# Side-chain substitutions in a minibinder against an Amycolatopsis acyl carrier protein

The target is an acyl carrier protein from Amycolatopsis, one of a family that holds intermediates during fatty acid and polyketide synthesis.

Target sequence: MPSSHPAPAAEEIFDLLTEIGLDAETLAEADSSTRLRADLALSSVETTDLQLELTARFGLAVNLWDTEDYTLGQLAELAGAAVSR

The starting binder has 84 residues: SISLERLEILIEAFAENIIEELGVEDDEEVASKLENVKKKSGRAKIEAGIKLLEYLAEKAKESGNKFAEEMTLDFIEFAKDFLA

Co-folded model of the target and the binder:
């Protein structure tokens, strides 16, 4: 096996967004620069669900309610770092 | 669509996030309403959660935190629709 490498968190985040309720057309147009609020327009319920699942799946403690509008790339990077511990 | 059990988890987590965002952990009414939510289950928990969120939306409005107010009202609308 090659040396350890962070799990492909980006694909897992896309899968998670599907489970939360985003459709395939929306996700097919998304990339690492896509923002949760400005581009995906997540509701309060969807945002809360995402935050809890990021903790459950990756051990990631991120506050999606602060002033920063995270991108999918930022979340993937944070999730990969959290999992590698 | 989410289950009642999942919404129980989400409404409690969201309330705690908004309490922290608003800095109202020490508000006696907030603490009392949050405790009430935590000890209930099922539809009663969602109903108690809505009452807490309505109080928090008022606090957000009073503090001029439009983002917290809008997010909280959005959650309230979803929860009320779920129970309807």
């Amino acid at each position: 096996m090659p040396s350890s490498h962070p799990a492909p968190a980006a694909e897992e985040i896309f899968d998670l967004l599907t489970e939360i309720g985003l459709d395939a057309e929306t996700l097919a147009e998304a990339d690492s620069s896509t923002r949760l609020r400005a581009d995906l327009a997540l509701s309060s319920v969807e945002t809360t669900d995402l935050q809890l699942e990021l903790t459950a799946r990756f051990g990631l403690a991120v506050n999606l309610w602060d002033t920063e509008d995270y991108t999918l790339g930022q979340l993937a990077e944070l999730a990969g770092a959290a999992v590698s511990r | 669509s989410i289950s009642l059990e999942r919404l129980e988890i989400l409404i409690e987590a969201f309330a705690e996030n908004i309490i922290e965002e608003l800095g109202v952990e020490d508000d006696e009414e907030v603490a009392s309403k949050l405790e009430n939510v935590k000890k209930k289950s099922g539809r009663a928990k969602i109903e108690a959660g809505i009452k807490l969120l309505e109080y928090l939306a008022e606090k957000a409005k009073e503090s001029g935190n439009k983002f917290a107010e809008e997010m909280t009202l959005d959650f309230i609308e979803f929860a009320k629709d779920f129970l309807a």

The site covers a helical stretch of the target from S44 to E53, nearby R37, and the loop around W65. The binder meets it with helices 1 and 4. All structures and binding effects here are predictions, and none is a measurement.

Each variant is compared with the parent sequence, meaning the best design so far. Substitutions are always in the binder.

## 1. E21A and F75L

E21 on helix 1 only grazes the target's W65, while F75 on helix 4 packs against the target's S44 and V45. Our model estimates that the pair greatly diminishes binding.

A21 rests on W65. L75 makes a backbone hydrogen bond to S44 but loses the ring's packing. Helix 1 gains contacts around W65, while the binder's R6 loses its salt bridge to the target's E53. The smaller leucine may underfill the space beside V45, though neither substitution is tested alone.

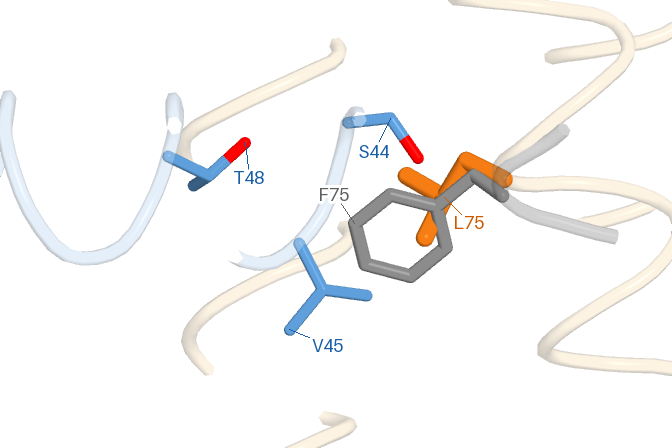
F75L beside the target's S44, V45 and T48, with the old side chain gray, the new one orange and target residues blue. Throughout, dashed lines are the polar contacts of just the one model drawn; the text counts only contacts that most of the models share.

## 2. E21Y and F78W

E21 again starts at the fringe of the target's W65, and F78 on helix 4 lies against the target's V45. With both substitutions, the binder is expected to bind worse.

Y21 only brushes W65 and T67, and W78 still sits on V45. The extra bulk apparently buys no useful packing, but either residue could carry the cost.

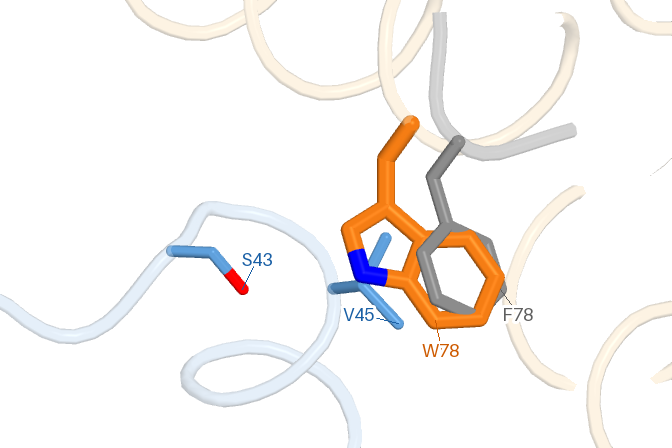
F78W with the target's S43 and V45.

## 3. F67W

F67 on helix 4 packs against the target's R37 and W65. The predicted verdict on F67W is reduced binding.

W67 keeps the same partners, so the contacts do not explain the drop. Possibly the larger indole fits less comfortably in a space that suits a phenyl ring.

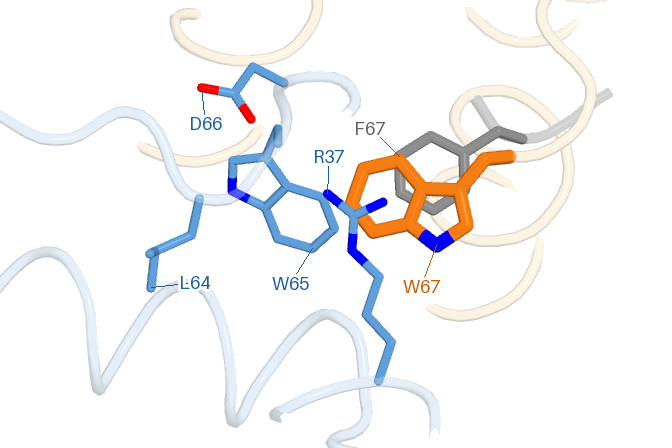
F67W with the target's R37, L64, W65 and D66.

## 4. N17Q and F75Y

N17 on helix 1 leans on the target's W65, and F75 covers the target's S44 and V45. The model estimates a large loss of binding for this pair.

Q17 keeps W65 and adds hydrogen bonds to the target's Q51 and N63. Y75 retains its partners, while the binder's F14 loses touch with S44. A partly buried hydroxyl or an overlong glutamine could be responsible. Either way, extra hydrogen bonds do not guarantee a better design.

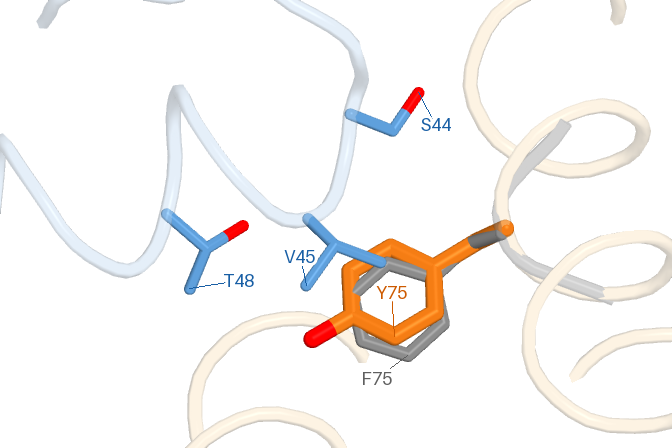
F75Y with the target's S44, V45 and T48.

## 5. R6P and F14Y

On helix 1, R6 forms salt bridges with the target's D49 and E53, and F14 packs against the target's S44 and W65. If both are substituted, the binder is predicted to bind far worse.

P6 has no lasting contact, and Y14 keeps only W65. Proline removes the charge pairing and may disturb the helix, a plausible cause, although the tyrosine could contribute.

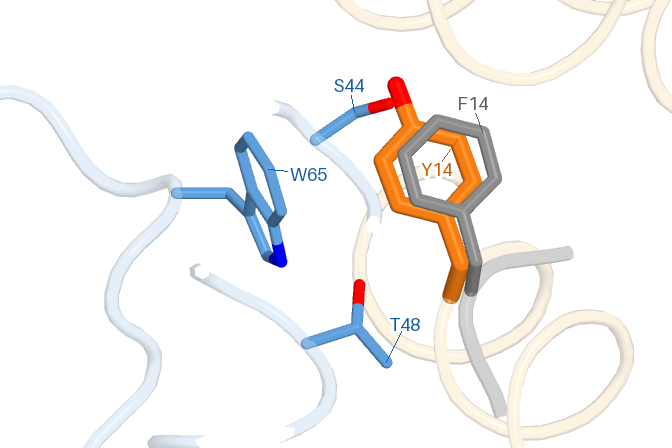
F14Y with the target's S44, T48 and W65.

## 6. L10S

L10 on helix 1 packs against the target's T48 and D49. The computed verdict on L10S is sharply reduced binding.

S10 hydrogen bonds to D49 but gives up the packing. Leucine probably shields the nonpolar parts of these residues, and a polar bond competing with water is a poor replacement.

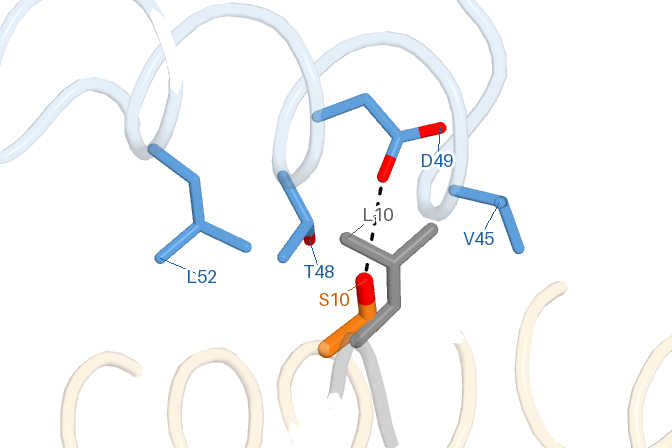
L10S with the target's V45, T48, D49 and L52.

## 7. L10H and F78W

L10 sits on the target's T48 and D49, and F78 on its V45. Our model estimates that this combination strongly diminishes binding.

H10 keeps leucine's partners, reaches the target's L52 and hydrogen bonds to D49, while W78 stays on V45. Elsewhere, helix 1 gains contacts near W65, but the binder loses its salt bridge to E53 and some contacts with S44. The result fits a dislike of polar residues at position 10, though F78W also appears in another weakened variant.

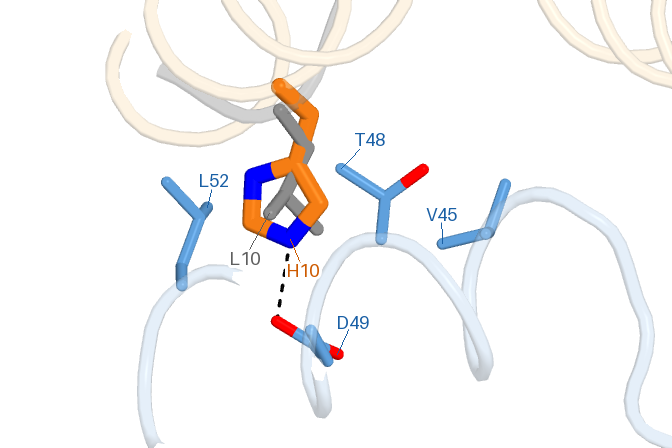
L10H with the target's V45, T48, D49 and L52.

## 8. F14M

F14 lies against the target's S44 and W65. With F14M, the binder is expected to bind about equally well.

M14 keeps W65 and drops S44. This suggests that a flexible hydrophobic side chain can do the ring's job here. With no gain, the parent sequence keeps F14.

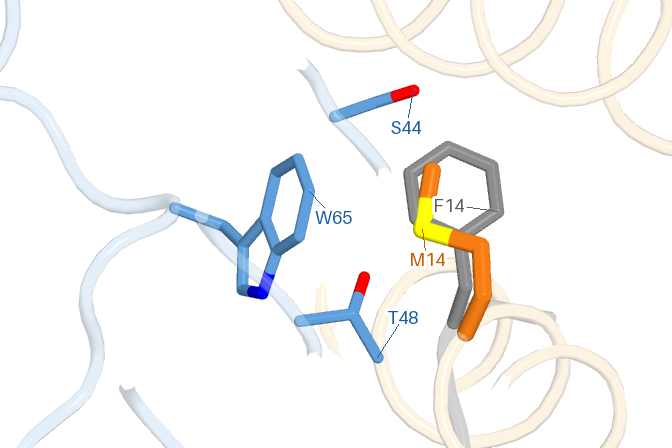
F14M with the target's S44, T48 and W65.

## 9. A44D and M71Q

The binder's A44, on helix 3, has no persistent target contact. M71 on helix 4 packs against the target's S44 and W65 and makes a backbone hydrogen bond to S44. The predicted verdict is improved binding, and both substitutions enter the parent sequence.

D44 stays off the interface. Q71 preserves methionine's contacts and adds a hydrogen bond to W65, while the binder's F14 gains the target's T48 and its N17 engages the target's N63. Glutamine may suit this spot by combining similar length with a polar tip, but an indirect effect of D44 cannot be excluded.

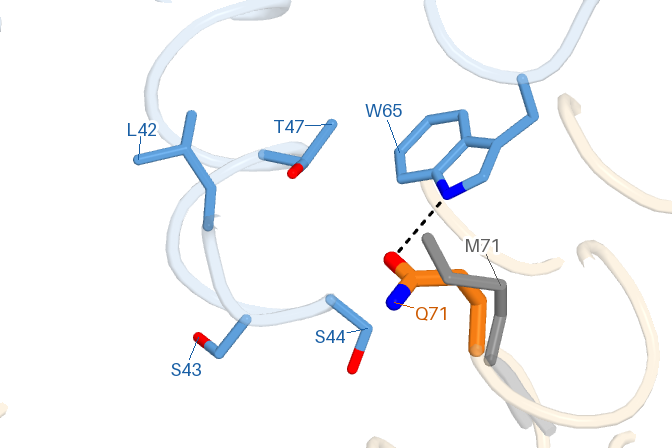
M71Q with the target's L42, S43, S44, T47 and W65.

## 10. E21N

In the new parent sequence, E21 packs against the target's W65 and D66. The model estimates that E21N diminishes binding.

N21 hardly reaches W65. The binder's N17 also lets go of the target's N63, and its I18 comes off W65. The shorter side chain seems to loosen this end of helix 1 from the loop.

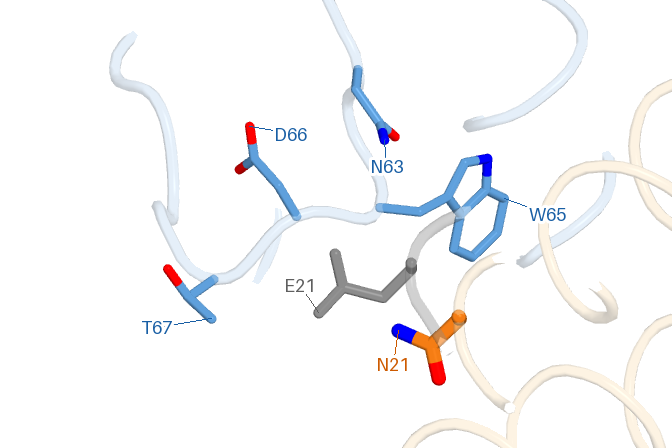
E21N with the target's N63, W65, D66 and T67.

## 11. E21N and F78T

E21 rests on the target's W65 and D66, and F78 on its V45. If both substitutions are made, predicted binding is worse.

N21 just skims D66, and T78 still touches V45. The hydrogen bonds from the binder's N17 to N63 and from its Q71 to W65 disappear. Since E21N is unfavorable alone, this says little about threonine.

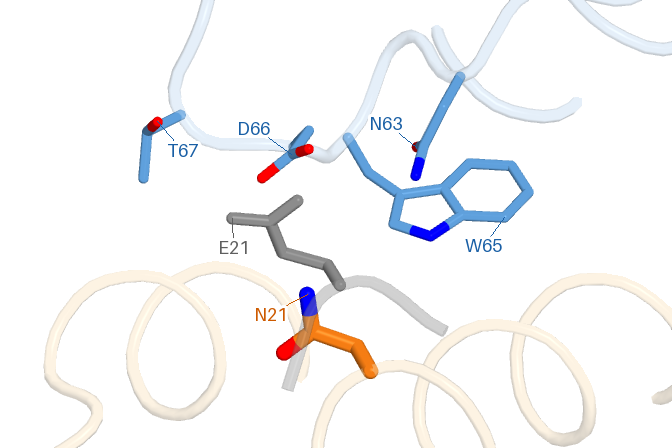
E21N, from the variant with F78T, beside the target's N63, W65, D66 and T67.

## 12. F78M

F78 has the target's V45 as its only steady partner. The computed verdict on F78M is reduced binding.

M78 still meets V45, but the binder's Q71 loses its hydrogen bond to W65 and its N17 stops packing on N63. A rigid phenyl ring of this size may seat helix 4 better than a flexible chain does.

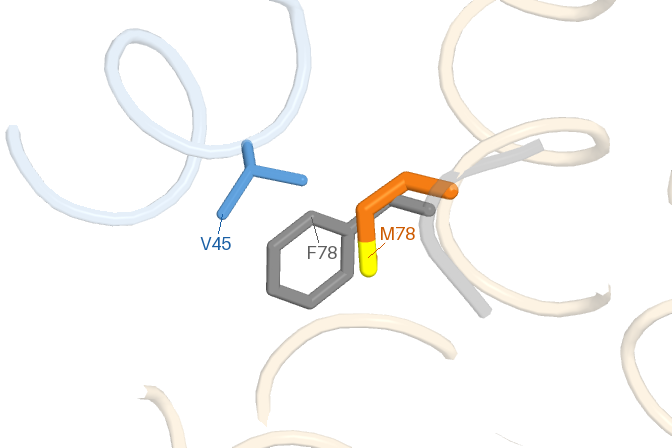
F78M with the target's V45.

## 13. F14R and Q71L

F14 now packs against the target's S44, T48 and W65. Q71 both packs against and hydrogen bonds to S44 and W65. Our model estimates that the pair greatly diminishes binding.

R14 hydrogen bonds to S44 and keeps W65 but leaves T48. L71 cannot hydrogen bond to W65, and the binder's N17 and I18 lose loop contacts. Burying a charge at position 14 is probably costly, but its effect cannot be separated from losing the glutamine.

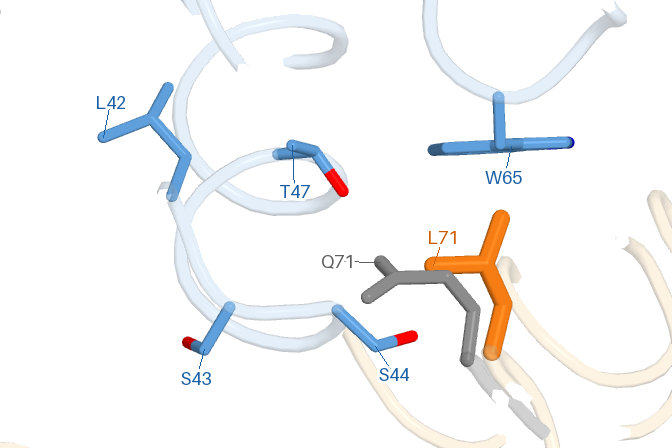
Q71L with the target's L42, S43, S44, T47 and W65.

## 14. N17S

In the parent sequence, N17 hydrogen bonds to the target's Q51, makes a backbone hydrogen bond to N63, and packs against N63 and W65. With N17S, the binder is predicted to bind better, so the substitution is carried forward.

S17 keeps the hydrogen bonds and the W65 contact, shedding only the packing on N63. Serine may meet the same polar needs with less crowding.

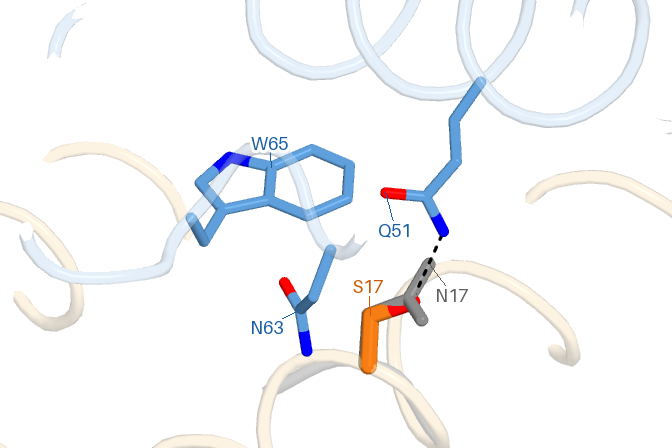
N17S with the target's Q51, N63 and W65.

## 15. E21N

With S17 in place, E21 still lies against the target's W65 and D66. The predicted verdict on E21N in this background is reduced binding.

N21 hydrogen bonds to the backbone of W65 but no longer packs on the loop. Glutamate's longer side chain apparently offers more than that bond does.

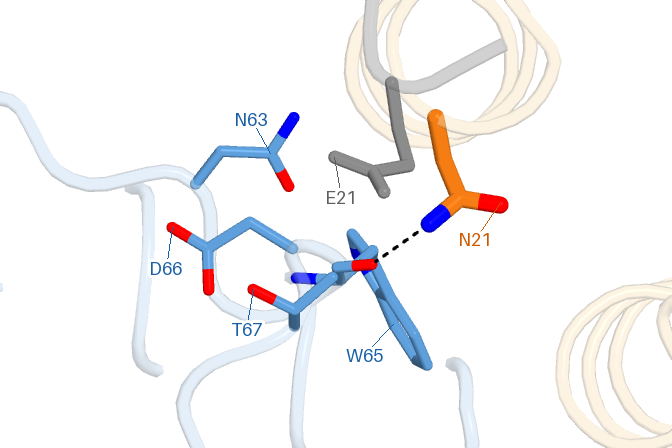
E21N in the S17 background, with the target's N63, W65, D66 and T67.

## 16. L10P and F67Y

L10 packs against the target's T48 and D49, and F67 against its R37 and W65. The model estimates a large loss of binding.

It cannot place this variant on the target with confidence, so no new contacts can be described. A proline inside helix 1 likely distorts it, while the tyrosine's share is unknown.

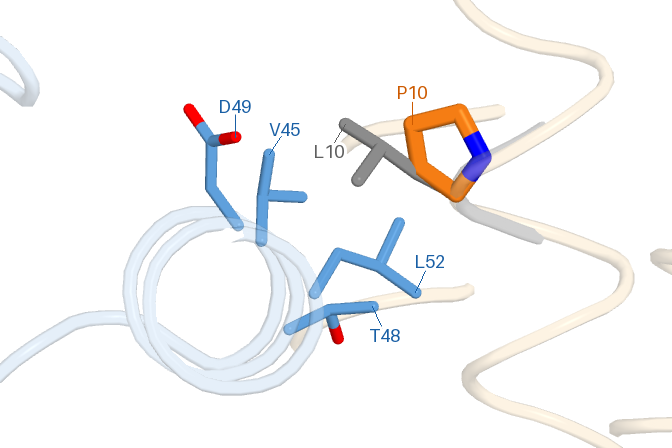
L10P, laid onto the earlier design's pose, with the target's V45, T48, D49 and L52.

## The best design and what the target wants

The best design carries N17S, A44D and M71Q. It is predicted to bind better than the starting design, with a confidently modelled interface.

Final sequence: SISLERLEILIEAFAESIIEELGVEDDEEVASKLENVKKKSGRDKIEAGIKLLEYLAEKAKESGNKFAEEQTLDFIEFAKDFLA

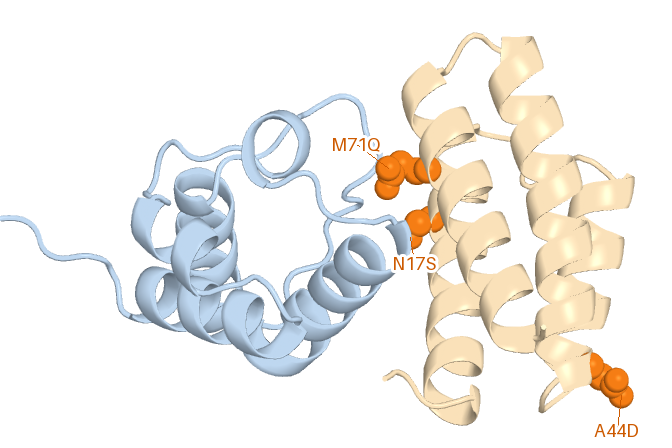
The whole final complex, with the target pale blue, the binder pale orange and side chains that differ from the start as orange spheres.

On helix 1, the predictions favor leucine at position 10 against the target's T48 and D49, and a sizeable hydrophobic residue, phenylalanine or methionine, at 14 against the target's W65. Position 17 does best with a small polar side chain near Q51 and N63, and 21 prefers glutamate to the shorter asparagine. The binder's R6 supplies a salt bridge to D49, though its value is never isolated.

On helix 4, they favor keeping phenylalanine at 67 against the target's R37 and W65, and at 78 against V45. The evidence for F75, and for glutamine at 71, comes only from paired substitutions. The binder's D74 hydrogen bonds to the target's S44 and is never varied.

The modelled results argue against trading hydrophobic packing for a hydrogen bond at position 10 and against enlarging the ring at 67. Less directly, they also discourage proline in helix 1, a charge at 14 and tryptophan at 78.